The target is the UPF0235 protein US89_C0017G0020 from an unclassified member of Candidatus Peregrinibacteria; the sequence used may be one domain of it. Its site consists mainly of loops and neighbouring strands, and the binder is a helical miniprotein of 90 residues. All structures and binding effects described here are inferred by computation, not observed.

Target sequence: MQNLIKGVNYLNVKIHPIAQKSEIKGEMADGTIKIDIAAIPQQGRANKELINFLSKEFKIPTQNISIEQGFTSSRKIVRIVT

Starting binder sequence: QIDQRVLEIAEEWANFTMDMPEEDTGNPNVDRIQDFVREMFRRLREGGLGGEIEEEERELERVKNDPRRLLRFLKRFLRRLLRILRRALQ

Folding the sequences together gives this model.
């Protein structure tokens, strides 16, 4: 269960691309959320799928979700505005 | 065949995959991994570098249906692929 507040939220995520389906896999000890992403890590596809996945999970428009740090890394900080 | 774009693609794959655990975490899409690897094999052969990957071609056939072994193979292959591409493009 993700606990978002109204306003701006920052999530630490670690993505595993090339999955068969996008899904939350768990939480690391430091609070980082592990997420499988059903996209190859090429030409921004994994990042795009991450944003779409989080949009569906939190029922928030994709325009309110952005990757704040780690655009080219499996470890990212995602900004979500509710 | 072998150019800067191919190197960039290999670097993107490496940036996202090298720290993935090789153990049973997640359910990797085996077909997409194989497609990528076979495409890199093709480009290396067309670029005259087929001799660099003969063992990797054999190993892929041994591990292709075991997701954990395939992911381990992919990480090793990406390291070698980057060395080959960087050398070829310098």
């Amino acid at each position: 269960m993700q606990n978002l507040i109204k306003g701006v939220n920052y999530l630490n995520v670690k993505i595993h691309p090339i999955a068969q389906k996008s899904e939350i896999k768990g939480e690391m000890a430091d609070g980082t959320i592990k997420i499988d992403i059903a996209a190859i890590p090429q030409q921004g596809r994994a990042n795009k799928e991450l944003i779409n996945f989080l949009s569906k999970e939190f029922k928030i428009p994709t325009q309110n979700i952005s990757i704040e740090q780690g655009f080219t890394s499996s470890r990212k900080i995602v900004r979500i505005v509710t | 065949q072998i150019d800067q774009r191919v190197l960039e693609i290999a670097e993107e794959w490496a940036n996202f995959t090298m720290d993935m655990p090789e153990e049973d975490t997640g359910n990797p899409n085996v077909d997409r991994i194989q497609d990528f690897v076979r495409e890199m094999f093709r480009r290396l052969r067309e670029g005259g570098l087929g001799g660099e990957i003969e063992e990797e071609e054999r190993e892929l056939e041994r591990v292709k249906n075991d997701p954990r072994r395939l992911l381990r193979f992919l990480k090793r292959f990406l390291r070698r692929l980057l060395r080959i591409l960087r050398r070829a493009l310098q």

The starting design is the initial running best. Each round changes the binder of the running best and is compared with it, and only an improvement is carried forward.

The first round, Glu8Gln/Asn29Pro, is predicted to bind more weakly. Position 8 makes no lasting contact either way, but the binder's loop residue Asn29 forms a main-chain hydrogen bond with target Ile18. Proline, which has no amide hydrogen, packs there without that bond, a plausible source of the loss.

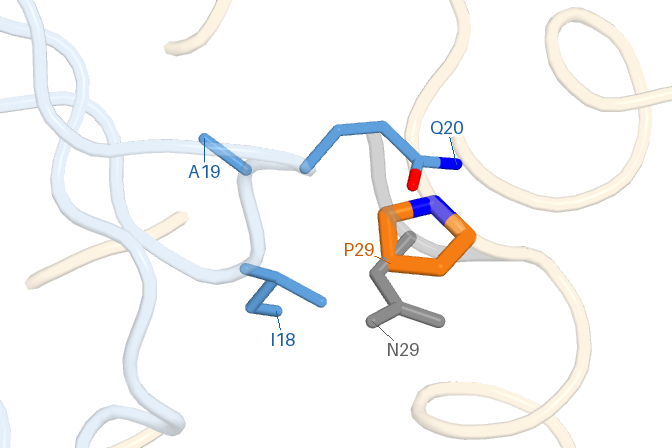
Asn29Pro beside target Ile18, Ala19 and Gln20, with the old side chain gray, the new orange and the target blue. The close-ups each come from a single predicted structure, whose polar contacts are dashed; some don't hold up in repeat predictions, and the text doesn't count them.

Trp13Tyr, in the binder's first helix, also gives weaker predicted binding. Tryptophan lies against target Ile18, Ile40 and Pro41 and hydrogen-bonds to Gln42, whereas tyrosine keeps only Ile18 and Pro41. The smaller ring seems to cover this hydrophobic patch less well.

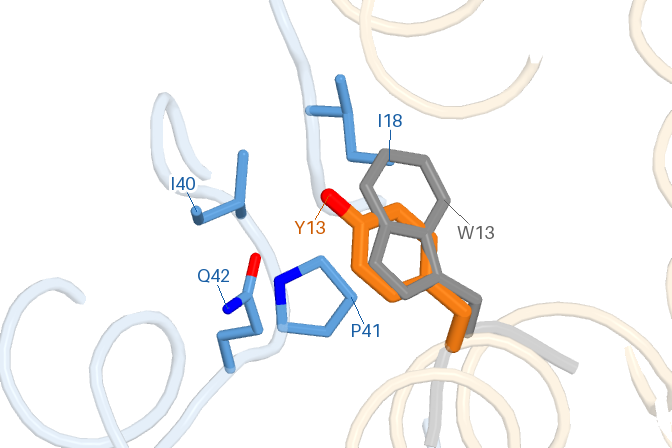
Trp13Tyr with target Ile18, Ile40, Pro41 and Gln42.

With Glu12Arg/Asn27Leu, the binder is predicted to bind much more weakly. Glu12 had hydrogen-bonded to the backbone of target Gln43, and Asn27 had paired with target Gln20. The variant cannot be placed reliably, so neither the charge reversal nor the leucine can be singled out.

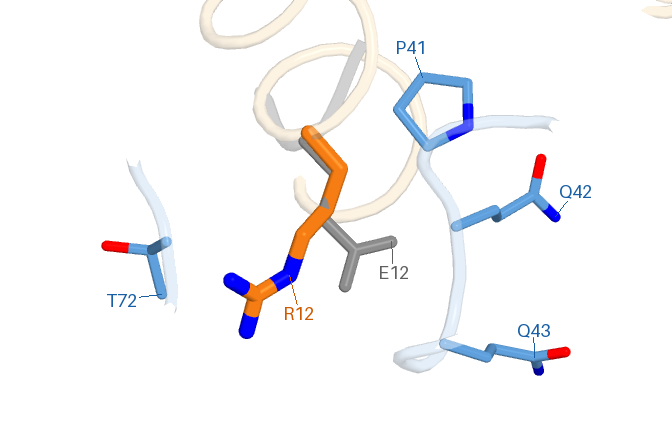
Glu12Arg, overlaid on the earlier pose, with target Pro41, Gln42, Gln43 and Thr72.

Met20Asp/Pro21Glu leaves predicted binding about the same and is not kept. In the binder's loop, Met20 rests on target His16 and Pro17, while Asp20 instead forms a salt bridge with target Lys14; Glu21 makes no stable contact. The charge pair may offset the lost packing.

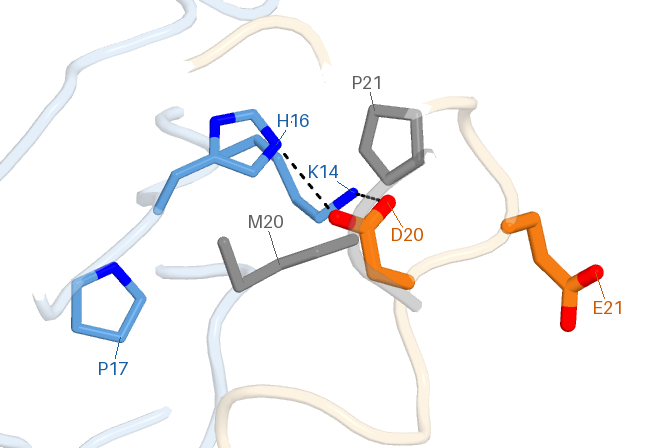
Met20Asp/Pro21Glu with target Lys14, His16 and Pro17.

Ile9Tyr is predicted to bind more weakly. Isoleucine, in the first helix, leans on target Gln42, and tyrosine keeps this while adding packing and a hydrogen bond to Gln43. These gains do not explain the result: extra contacts need not mean a better design.

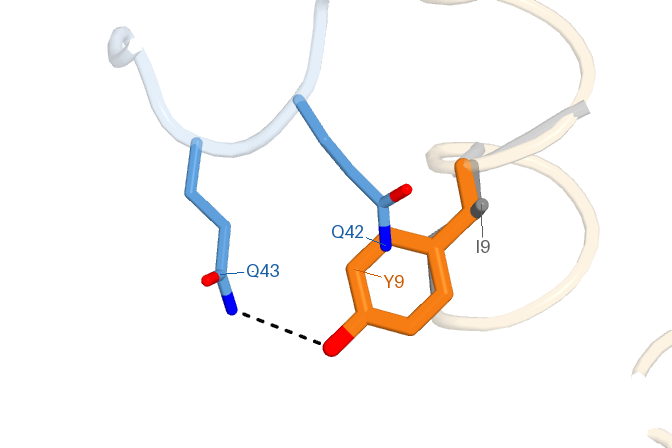
Ile9Tyr with target Gln42 and Gln43.

Arg5Glu is predicted to bind much more tightly and becomes the running best. Both side chains only graze target Gln43, but further along the helix the binder's Glu12 gains packing on target Pro41 and a hydrogen bond to the Gly44 backbone. The benefit may be electrostatic, since the site carries several lysines, though no salt bridge shows this.

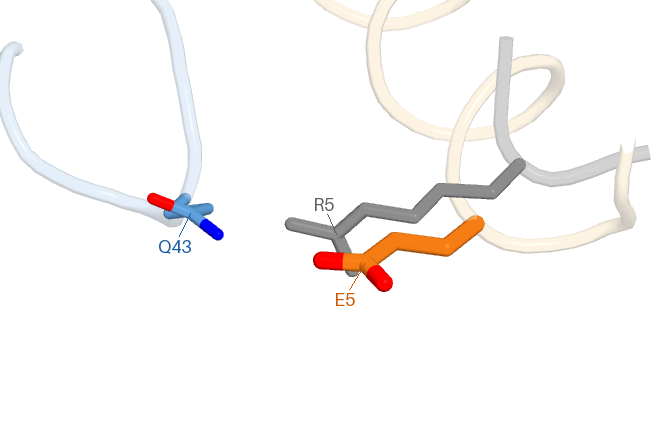
Arg5Glu with target Gln43.

Predicted binding is much weaker after Asp19Trp/Pro28Asn. The binder's Asp19 forms a salt bridge with target Lys14 and a hydrogen bond to Ser74, and tryptophan makes neither. Position 28 stays marginal, so the missing carboxylate is the likelier cause, although it is not tested alone.

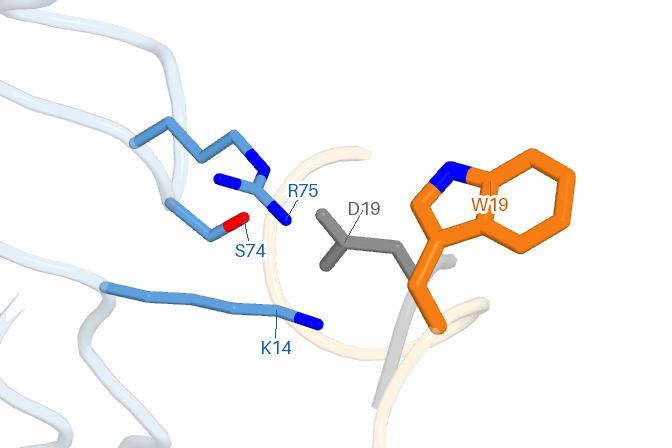
Asp19Trp with target Lys14, Ser74 and Arg75.

Phe16Met is predicted to bind about as tightly as the running best, which stands. From the first helix, phenylalanine touches target Ile15, Pro41, Ala46, Asn47, Thr72 and Lys76; methionine keeps only Pro41 and Thr72. The binder's Glu12 also loses its added contacts, so neither these nor the ring appear essential.

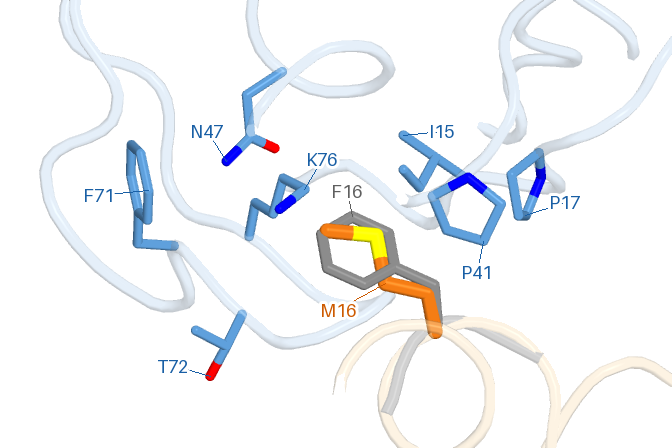
Phe16Met with target Ile15, Pro17, Pro41, Asn47, Phe71, Thr72 and Lys76.

Ile9Thr weakens predicted binding. Threonine still meets target Gln42, but it is smaller, more polar and less suited to a helix, and the binder's Asn27 stops packing against target Gln20. Taken with the tyrosine result, this suggests a preference for a medium-sized aliphatic side chain.

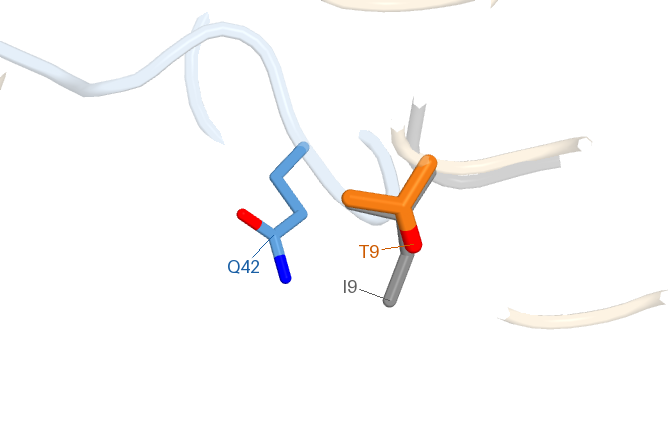
Ile9Thr with target Gln42.

For Arg32His, in the second helix, predicted binding is essentially unchanged, and arginine stays. Both residues lie against target Ile40, which suggests that this contact depends little on a full positive charge.

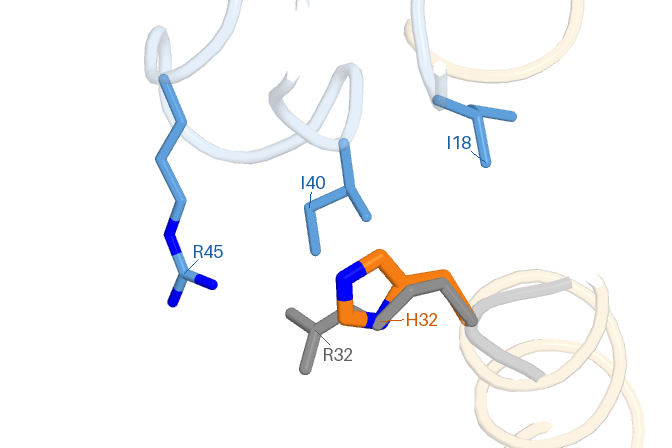
Arg32His with target Ile18, Ile40 and Arg45.

The pair Asn29Asp/Arg32Asp is predicted to bind more weakly. Asp29 retains the main-chain bond to target Ile18 but loses asparagine's packing on Ile18 and Gln20, while Asp32 still touches target Ile40. Two carboxylates beside hydrophobic residues may be costly to shield from water.

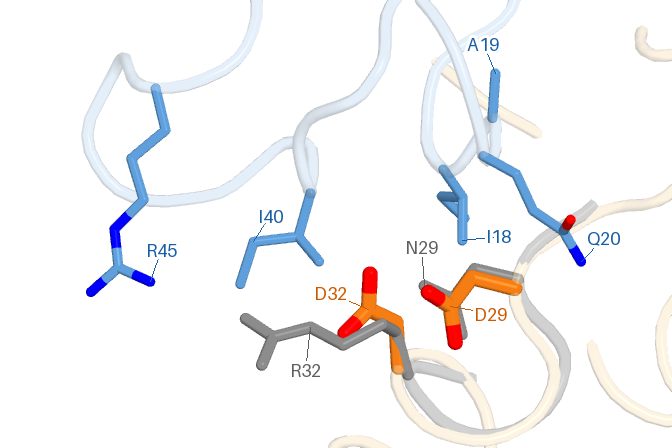
Asn29Asp/Arg32Asp with target Ile18, Ala19, Gln20, Ile40 and Arg45.

Pro28Ser likewise yields weaker predicted binding. Proline only brushes target Ile18 and Gln20, whereas serine bonds to Gln20 through its backbone, and the binder's Asn27 trades one hydrogen bond for others. The contacts do not account for the loss; a more flexible loop might.

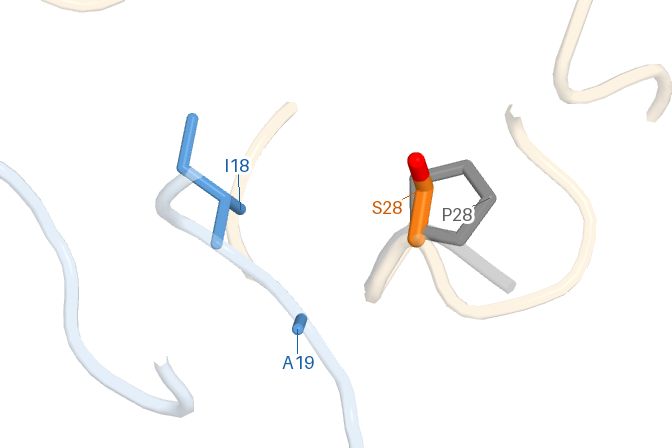
Pro28Ser with target Ile18 and Ala19.

Glu5Arg/Phe36Tyr is predicted to bind much more weakly. Position 36, in the second helix, hardly reaches target Gln42 with either ring. Arg5 has no lasting contact, and the binder's Glu12 loses target Pro41 and Gly44. Because Arg5Glu alone brought a large gain, its reversal probably explains much of this.

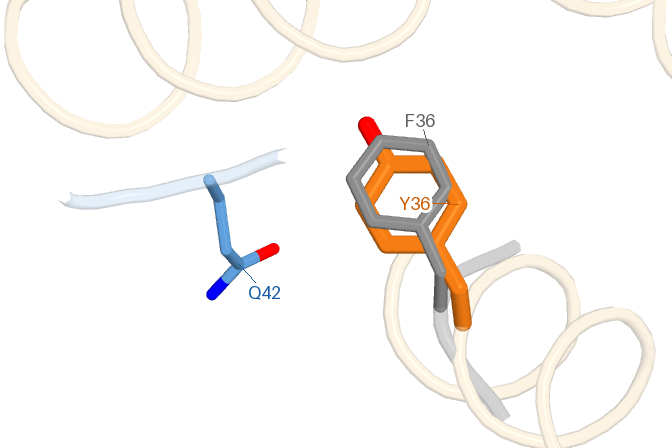
Phe36Tyr with target Gln42.

Much weaker binding is also predicted for Glu12His/Asn29Thr. Histidine loses glutamate's hydrogen bonds to the backbone of target Gln43 and Gly44, where a carboxylate is a good acceptor. Threonine loses the main-chain bond to target Ile18. Two anchors go together, and their shares cannot be separated.

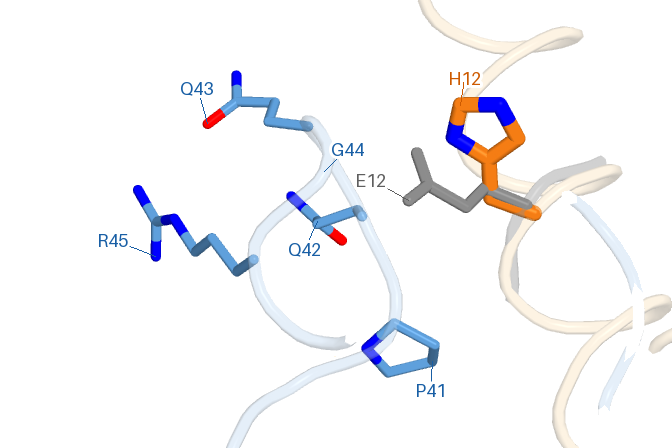
Glu12His with target Pro41, Gln42, Gln43, Gly44 and Arg45.

Pro21Val is predicted to bind much more weakly. Proline sits against target His16, but the variant has no dependable placement from which to read contacts. Since glutamate was tolerated here alongside Asp20, proline is not always required; branched valine may suit the loop's shape poorly.

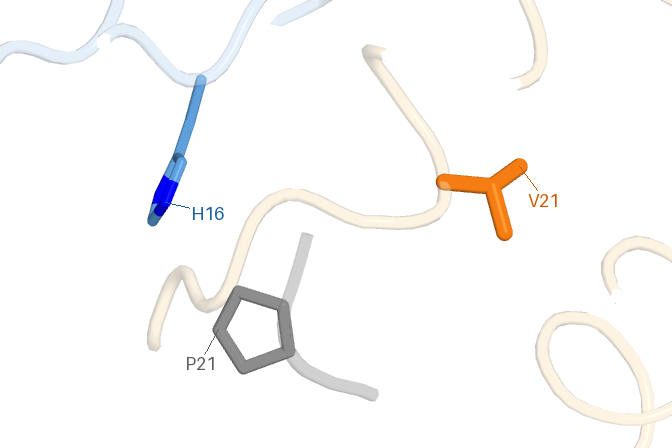
Pro21Val, overlaid on the earlier pose, with target His16.

Phe16Gln/Pro28Leu is predicted to bind more tightly and becomes the running best. Glutamine keeps target Pro41 and Thr72, adds Ser73 and gives up the ring's other contacts; its amide may suit these polar neighbours. The backbones of the binder's Leu28 and Gly26 now bond to target Gln20, and its Asp24 gains a salt bridge with target Lys25. Neither change can be credited alone, and Ser28 made the same backbone bond without benefit.

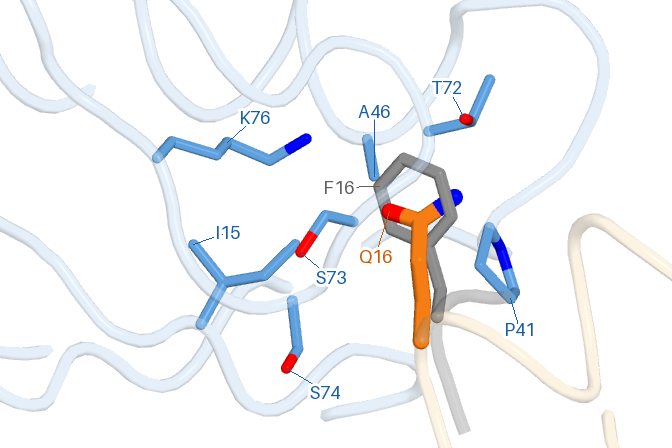
Phe16Gln with target Ile15, Pro41, Ala46, Thr72, Ser73, Ser74 and Lys76.

Gln16Lys/Arg80Ala is predicted to bind much more weakly. The binder's Arg80, in the fourth helix, had no stable target contact, while Gln16 had lain on target Pro41, Thr72 and Ser73. A positive charge near target Lys76 could be unfavorable, but with two changes and no reliable pose this remains conjecture.

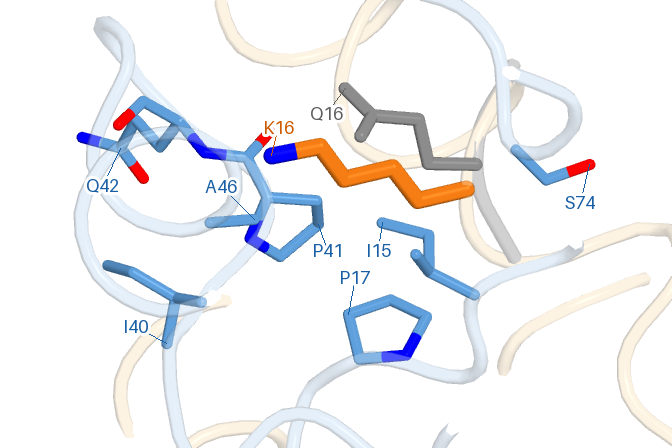
Gln16Lys, overlaid on the earlier pose, with target Ile15, Pro17, Ile40, Pro41, Gln42, Ala46 and Ser74.

The best design overall carries Arg5Glu/Phe16Gln/Pro28Leu. It is predicted to bind much more tightly than the starting design, with a confidently modelled interface.

Final binder sequence: QIDQEVLEIAEEWANQTMDMPEEDTGNLNVDRIQDFVREMFRRLREGGLGGEIEEEERELERVKNDPRRLLRFLKRFLRRLLRILRRALQ

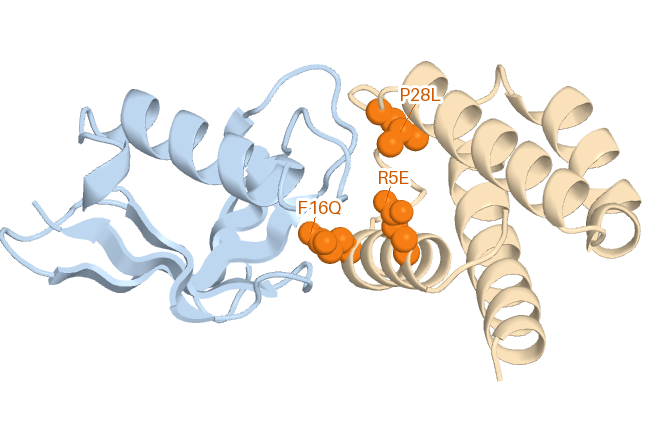
The final complex, with the target pale blue, the binder pale orange and the changed side chains as orange spheres.

Against this target, the predictions favor an interface carried by the binder's first helix and the loop after it. In the helix they favor tryptophan at 13 over target Ile18, Ile40 and Pro41, isoleucine at 9 against Gln42, and glutamate rather than arginine at 5. The evidence is less direct, coming from paired changes, for glutamate at 12 by the target's Gln43 backbone, aspartate at 19 by its Lys14 and Ser74, and asparagines at 27 and 29, whose main chains pair with its Gln20 and Ile18. Binder position 16 accepts uncharged side chains, with glutamine doing best alongside Leu28, and position 32 accepts arginine or histidine against target Ile40.

The predictions disfavor a smaller ring at binder position 13, tyrosine or threonine at 9, valine at 21 and serine at 28. More tentatively, they argue against positive charge at 12 or 16, and against aspartates at both 29 and 32 beside the target's hydrophobic patch.